# Shaping a minibinder against coatomer subunit zeta

The target was coatomer subunit zeta from Palpitomonas bilix, part of the COPI coat of transport vesicles. Its site combined a helix, a short strand and nearby loops.

Target sequence: MQCLIVFNEKREVLLQRVYNPLDSMSVQAIWKWLERTGDKCLTNDVCIDRENEKCFAVKGNGSLFCLVCADVSRGTATGIDELSLIQVLDAVLMNVESTIGKGGADRQLAEHHGKICSVIDTLLRDGTIQYVDPPKVEQFAKMRWTE

Starting 89-residue minibinder: SSEEELIEVFKELYKELKELGINLEGITEDTVDLLSPDIRKVFVELFRSFVRRLLKRRVLTSKVVKILLKFHKIYLKIELYEEKEEEEQ

A model of the two together, with the target as the first chain:
Amino acid sequence: MQCLIVFNEKREVLLQRVYNPLDSMSVQAIWKWLERTGDKCLTNDVCIDRENEKCFAVKGNGSLFCLVCADVSRGTATGIDELSLIQVLDAVLMNVESTIGKGGADRQLAEHHGKICSVIDTLLRDGTIQYVDPPKVEQFAKMRWTE
Amino acid sequence: SSEEELIEVFKELYKELKELGINLEGITEDTVDLLSPDIRKVFVELFRSFVRRLLKRRVLTSKVVKILLKFHKIYLKIELYEEKEEEEQ
């Protein structure tokens, strides 16, 4: 996992995690990929593509979108690494929805930024995808942070 | 529709596995250890082929994603189980 962004329909970044500090261009690669792909991939369905030894995947939930970028494995069957990215997208958007509600605004995401980042870091320890179970992610998102 | 096309791909996988004696409805994360090594190998090979075909479409609906992620968990559990067996030999 190289990076993850959460952004709105105006393509404004609301949350960003960069896991490979040696790849300072990964966010720029995301925007270039979105520019070529266009708005047809900004839906509630998953859009996924492999380009230049990287995999890009985006999924929306209402007015918010999550996009991930990762390096693809050499010499392995294509597709399995992509499913792990889809799992991350689904888990992150589920976490955001559980924290700020369906149709939550940019301000509500900013108010809960620390909680959302903490759950994301639990799912992605230093950019390494952990085993993700949708019911378990929902439990994490509902936990009280004051404890 | 694109969802109907993806359902047809799932029917093909289900049919292929069933012809090989594998019942996907009975396989869960918790029962993967009960599968023979031959059945696990067939599942992995067919699932990899199936995923490759699906990702050519580049757009996946939420219903299809839920099914894929269910099978992906089974696939990951099989890989972990086989890694442990290699360490024990």

Nothing was measured in a lab: every structure and every effect came from computer prediction. Each mutant was compared with the working design, the best one up to that point. Throughout, the substituted residues are the binder's, and the partners they touch are the target's.

## 1. Positions 69 and 73

We begin in the binder's third helix, with glutamine in place of Leu69 and glutamate in place of Lys73. The leucine had rested against Ile86 and Gln87, while the lysine had only grazed Gln87 and the stretch from Tyr131 to Pro134.

This mutant ranked worse. Glu73 met Pro134, but Gln69 merely brushed the target helix, and the binder shifted, pulling its Val65 off Ile86. Losing nonpolar cover there may have been the cost.

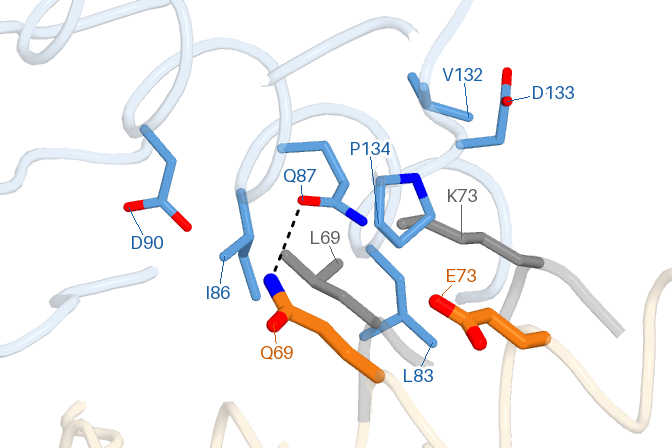
Positions 69 and 73 changed to glutamine and glutamate near the target's Ile86, Gln87 and Pro134, with old side chains gray, new ones orange and target residues blue. These views use one predicted model apiece and draw its polar contacts as dashes; a bond that most other predictions lack is treated as absent in the text.

## 2. Positions 68, 72 and 77

Next came isoleucine in place of Leu68, phenylalanine in place of His72 and arginine in place of Lys77. Leu68 had touched Leu83, His72 had touched Leu83 and Ser84, and Lys77 had no steady partner.

The mutant scored above the starting sequence and became the working design. Ile68 kept Leu83, Arg77 skimmed Val137, and Phe72 spread across Ile80, Leu83, Ser84 and Gln87. The binder moved, its Phe47 and Arg48 leaving Ile80. A more hydrophobic ring plausibly suited this greasy patch, although no substitution was tested alone.

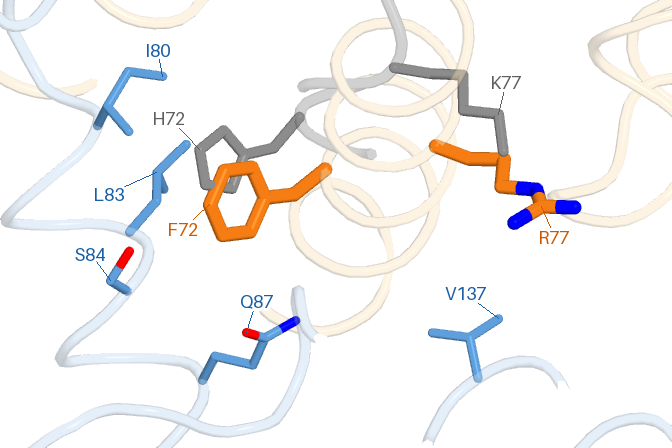
Phe72 and Arg77 with the target's Ile80, Leu83, Ser84, Gln87 and Val137.

## 3. Positions 58, 60 and 62

This mutant had tryptophan in place of Arg58, phenylalanine in place of Leu60 and valine in place of Ser62. Arg58 had formed a salt bridge with Asp49 and a backbone hydrogen bond with Ile48. Leu60 had bonded backbone to backbone with Val46, and Ser62 to the backbone of Asn44.

The predicted effect was strongly negative, and no reliable binding arrangement emerged. Tryptophan cannot supply the charge pair, and valine lacks serine's hydroxyl, so the loop may have lost its polar anchors.

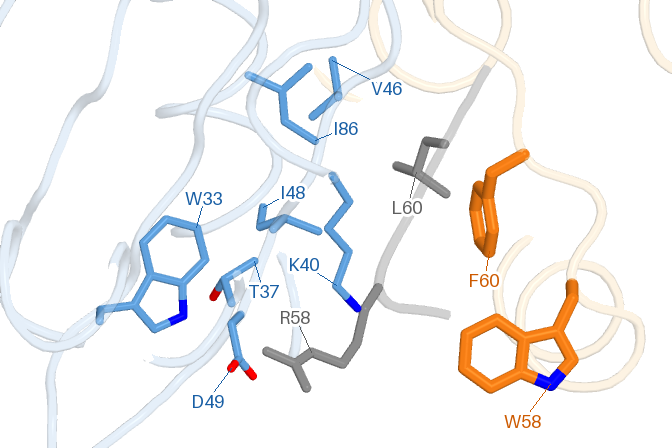
Trp58 and Phe60, overlaid on the earlier design's pose, near the target's Val46, Ile48 and Asp49.

## 4. Positions 55, 60 and 72

Here we had isoleucine in place of Leu55, valine in place of Leu60 and serine in place of Phe72. Leu55 had lain against Gly79 and Glu82, Leu60 had bonded to Val46, and Phe72 had covered the patch around Leu83.

It ranked far worse, and the binder could not be placed with confidence. Trading a broad ring for a small polar group was a likely contributor.

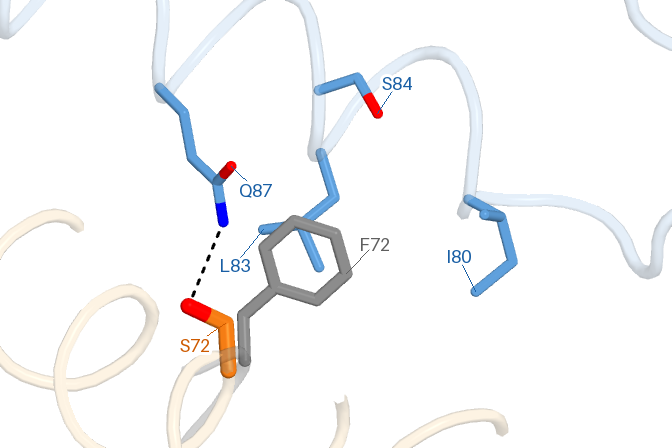
Serine at position 72 beside the target's Ile80, Leu83, Ser84 and Gln87.

## 5. Positions 51, 72 and 76

Now consider lysine in place of Val51, leucine in place of Phe72 and isoleucine in place of Leu76. Val51 had sat against Gly79 and Leu83, next to Phe72's patch, and Leu76 against Val132.

The mutant scored far below the working design, with no trustworthy complex to inspect. Lysine may have forced a charge against nonpolar surface, and leucine may have been a poor substitute for a flat ring.

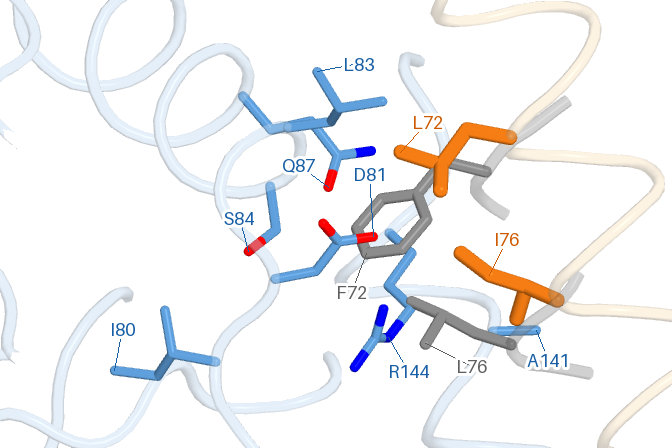
Leu72 and Ile76 near the target's Ile80, Leu83, Ser84 and Gln87.

## 6. Positions 58, 69 and 72

The substitutions were tyrosine in place of Arg58, alanine in place of Leu69 and serine in place of Phe72. Arg58 had paired with Asp49, Leu69 had touched Ile86, Gln87 and Asp90, and Phe72 had spanned Ile80 to Gln87.

The predicted effect was heavily negative, and the docking was uncertain. A charge and two sizeable hydrophobic side chains went together, so the blame could not be divided.

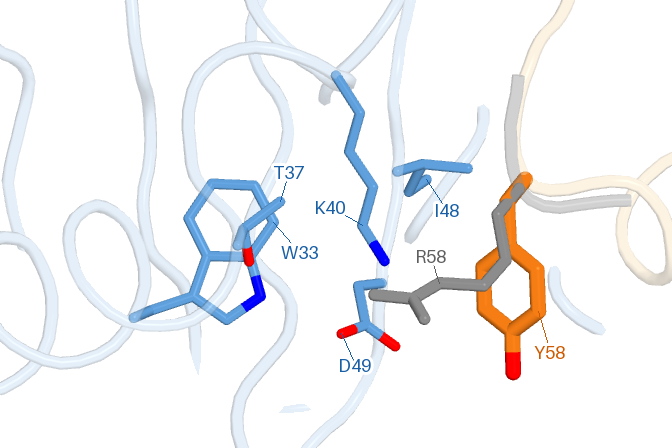
Tyrosine at position 58 near the target's Lys40, Ile48 and Asp49.

## 7. Positions 60, 68 and 76

This mutant carried isoleucine in place of Leu60, valine in place of Ile68 and glutamine in place of Leu76. The old residues had engaged the Val46 backbone, Leu83 and Val132, respectively.

It ranked better, and all three substitutions were carried forward. Ile60 and Val68 kept their partners, while Gln76 hydrogen-bonded to Gln87. As the binder resettled, its Ser62 gained a backbone bond to Asp45 and its Leu69 left Ile86. Matching one amide with another may have helped, though that was never isolated.

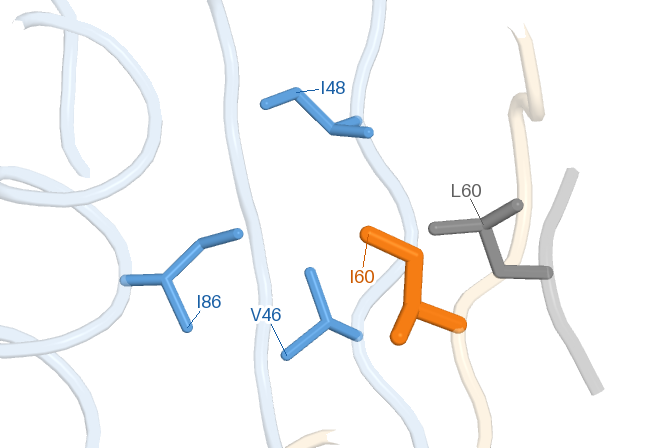
Isoleucine at position 60 with the target's Val46, Ile48 and Ile86.

## 8. Positions 60, 65 and 66

Then came phenylalanine in place of Ile60, leucine in place of Val65 and leucine in place of Lys66. Ile60 had bonded to Val46, Val65 had nestled against Val46 and Ile86, and Lys66 had no regular contact.

The mutant scored below the working design. Phe60 added packing against Val46 and Ile86, Leu65 extended to the target's Lys59 and Asp90, and Leu66 stayed free. The binder's Ser62 swapped its Asp45 bond for one to Asn44. Perhaps the extra bulk crowded this corner.

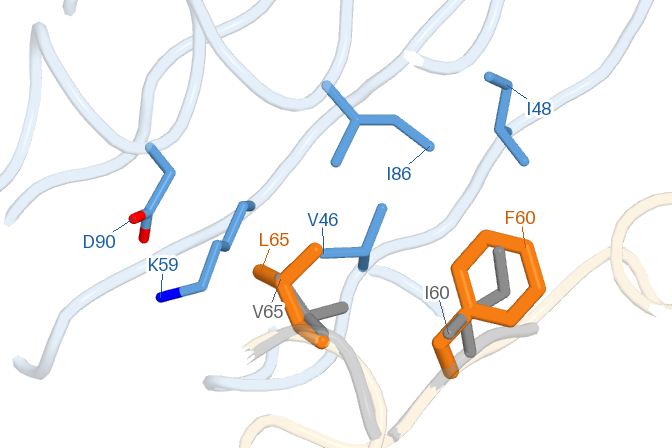
Phe60 and Leu65 with the target's Val46, Lys59, Ile86 and Asp90.

## 9. Positions 58, 66 and 75

Here the binder received asparagine in place of Arg58, glutamate in place of Lys66 and isoleucine in place of Tyr75. Arg58 had held Ile48 and Asp49, Lys66 had been unengaged, and Tyr75 had leaned on Ile80.

This one ranked much worse and gave no dependable placement. Every mutant lacking Arg58 had now fared this way, suggesting that its salt bridge mattered, though other substitutions always came along.

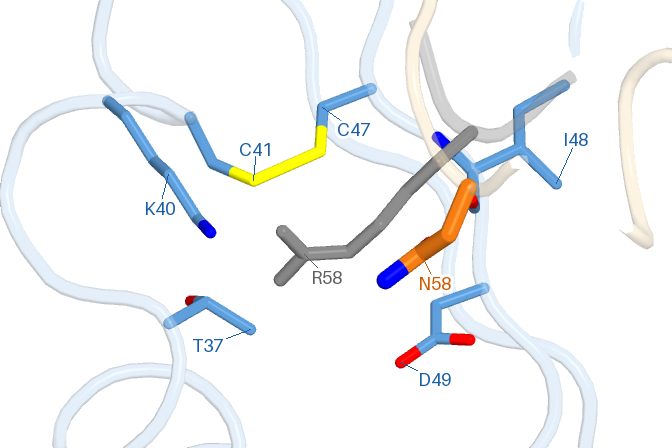
Asparagine at position 58 near the target's Lys40, Ile48 and Asp49.

## 10. Positions 60 and 75

The next pair was leucine in place of Ile60, which had bonded to Val46, and valine in place of Tyr75, which had touched Ile80.

The predicted effect was negative. Leu60 preserved the backbone bond, but Val75 made no lasting contact. Valine was probably too short to reach Ile80, although the return to leucine may also have counted.

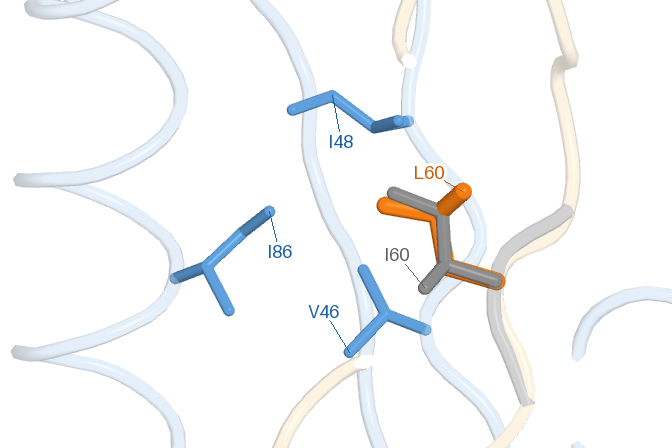
Leucine at position 60 with the target's Val46, Ile48 and Ile86.

## 11. Positions 47 and 55

In the binder's second helix, we had leucine in place of Phe47 and phenylalanine in place of Leu55. Phe47 had touched Leu83, and Leu55 had touched Gly79 and Glu82.

The pair ranked worse. Leu47 lost hold of the target, while Phe55 added Ile48, Leu83 and Ile86 to its partners. The binder shifted, and its Arg52 left Thr78. The new ring may have wedged the helix out of position, or simply failed to compensate for the one removed.

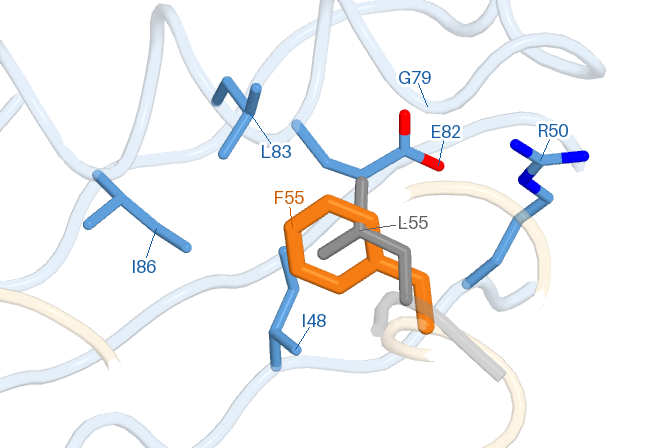
Phenylalanine at position 55 among the target's Ile48, Gly79, Glu82, Leu83 and Ile86.

## 12. Positions 47, 51 and 76

These substitutions were tyrosine in place of Phe47, leucine in place of Val51 and asparagine in place of Gln76. Phe47 and Val51 had shared Leu83, Val51 had also met Gly79, and Gln76 had bonded to Gln87.

Together they scored far below the working design. Tyr47 and Leu51 still touched Leu83, but the Gly79 contact vanished and Asn76 only grazed Gln87. The binder's Phe72 also lost Ser84, and its Arg77 a salt bridge to Asp133. The shorter amide probably could not span the gap, and leucine may have fitted poorly beside the glycine.

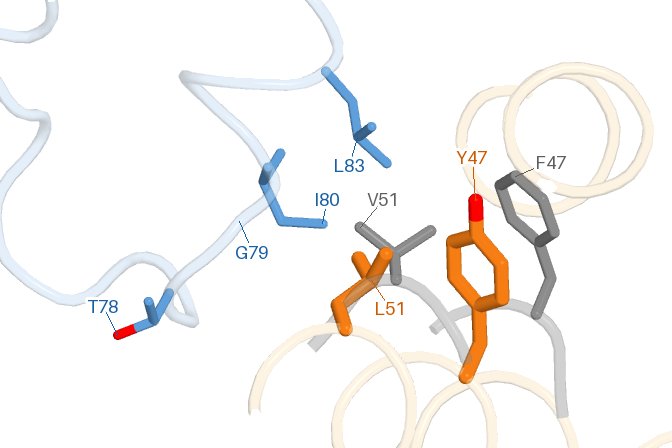
Leu51 and Tyr47 with the target's Thr78, Gly79, Ile80 and Leu83.

## 13. Positions 55 and 76

This mutant had lysine in place of Leu55, which had covered Gly79 and Glu82, and histidine in place of Gln76, the partner of Gln87.

It ranked far worse. Lys55 formed a salt bridge with Glu82, but His76 found no stable partner and the binder moved. The new charge pair apparently did not repay the lost packing and hydrogen bond.

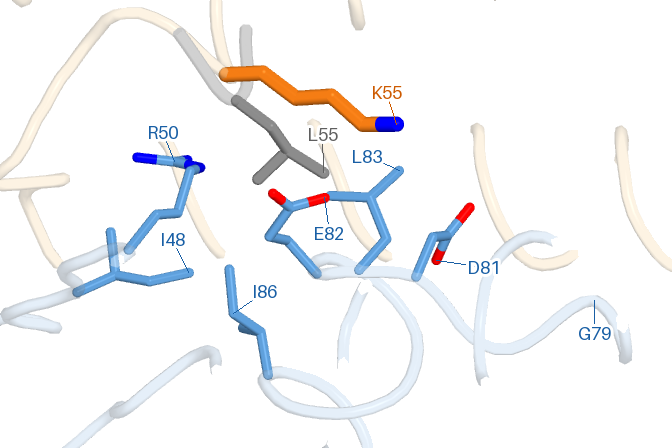
Lysine at position 55 near the target's Gly79, Glu82 and Leu83.

## 14. Positions 60 and 69

Now take methionine in place of Ile60 and glycine in place of Leu69. Ile60 had bonded to Val46, and Leu69 had rested on Leu83, Gln87 and Asp90.

The predicted effect was sharply negative. Met60 kept the bond and reached Ile86, but Gly69 held nothing, and the binder's Ser62 lost its Asp45 bond. Glycine likely left a gap and may have loosened the helix.

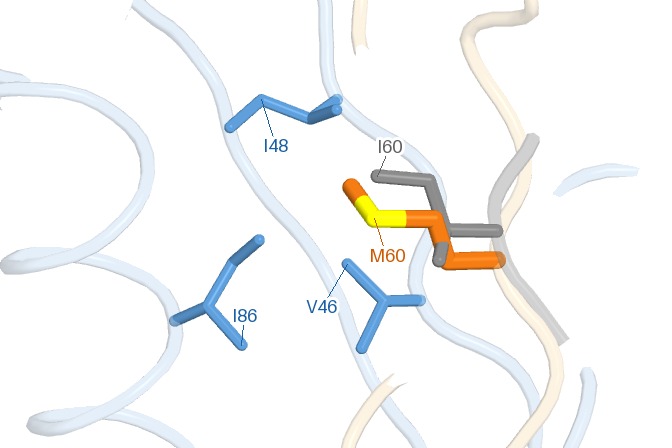
Methionine at position 60 with the target's Val46, Ile48 and Ile86.

## 15. Positions 52 and 62

Here were leucine in place of Arg52, which had touched Thr78, and asparagine in place of Ser62, whose backbone had bonded to Asp45.

The mutant scored about level with the working design and was not kept. Both contacts survived, and Asn62 added a hydrogen bond to the target's Lys59. The binder's Lys66 gained a salt bridge to Asp90 as its Arg77 lost one to Asp133, so gains and losses may have cancelled.

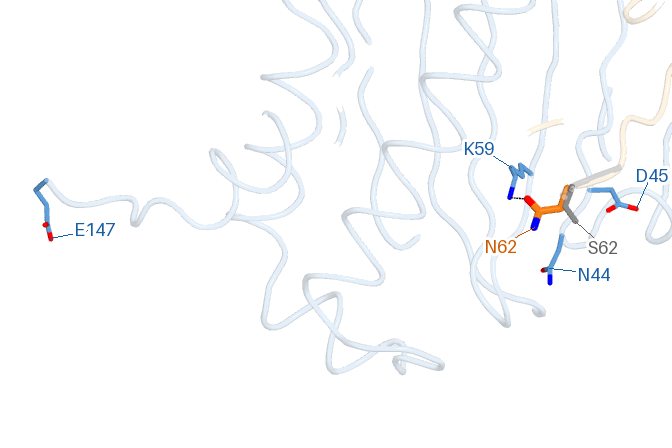
Asparagine at position 62 near the target's Asn44, Asp45 and Lys59.

## 16. Positions 39 and 50

This mutant placed glutamine in place of Ile39 and alanine in place of Phe50. Neither second-helix residue had steadily touched the target.

It ranked better and became the working design. Neither new residue made steady contact, but the binder repositioned: its Lys11 and Tyr14 met the target's Trp145, and its Leu24 met Phe140. Its Arg52 left Thr78, and its Arg77 left Asp133. Removing hydrophobic bulk may have let the binder's helices repack to receive the target's tail, but the contacts alone do not explain it.

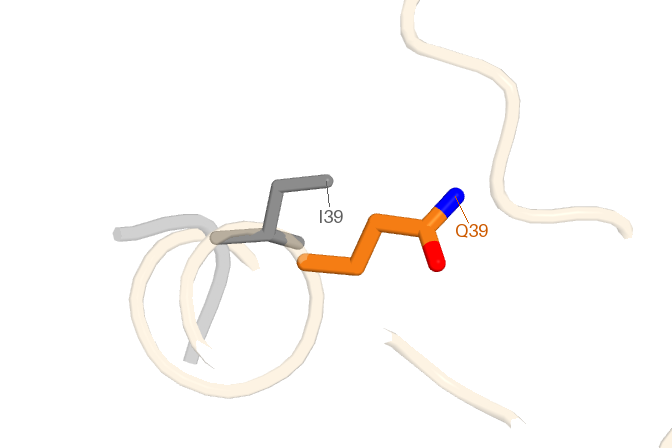
Glutamine at position 39, with no target residue close enough to be drawn.

## What this target wants from a binder

That last mutant was the best overall, ranking far better than the start with a confidently predicted interface. It retained Gln39, Ala50, Ile60, Val68, Phe72, Gln76 and Arg77.

Final sequence: SSEEELIEVFKELYKELKELGINLEGITEDTVDLLSPDQRKVFVELFRSAVRRLLKRRVITSKVVKIVLKFFKIYQRIELYEEKEEEEQ

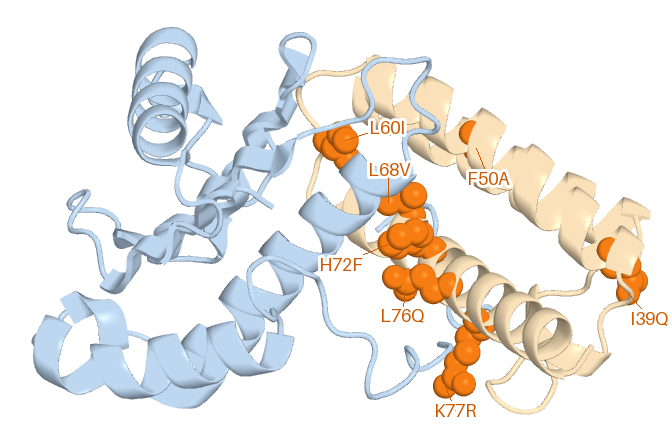
The whole final complex, with the target pale blue, the binder pale orange and side chains that differ from the start as orange spheres.

Most lessons came from combined substitutions, so each is an inference. The predictions favored a hydrophobic face over the target helix around Ile80, Leu83 and Ile86: aromatic rings at binder positions 47, 72 and 75, compact valines at 51, 65 and 68, and leucines at 55 and 69.

Around that core, they favored polar groups with enough reach, namely binder Arg58 for the target's Asp49 and binder Gln76 for its Gln87. The binder's loop backbone at 58 and 60 paired with the target's strand edge, with isoleucine at 60. In the final model, the binder's Tyr14, Ile67, Phe71 and Ile74 also cradled the target's tail around Phe140 and Trp145, although these positions were never varied.

The predictions argued against losing Arg58, shrinking positions 69, 72 or 75, putting lysine at 51 or 55, and adding bulk at 55, 60 or 65 merely to make more contacts.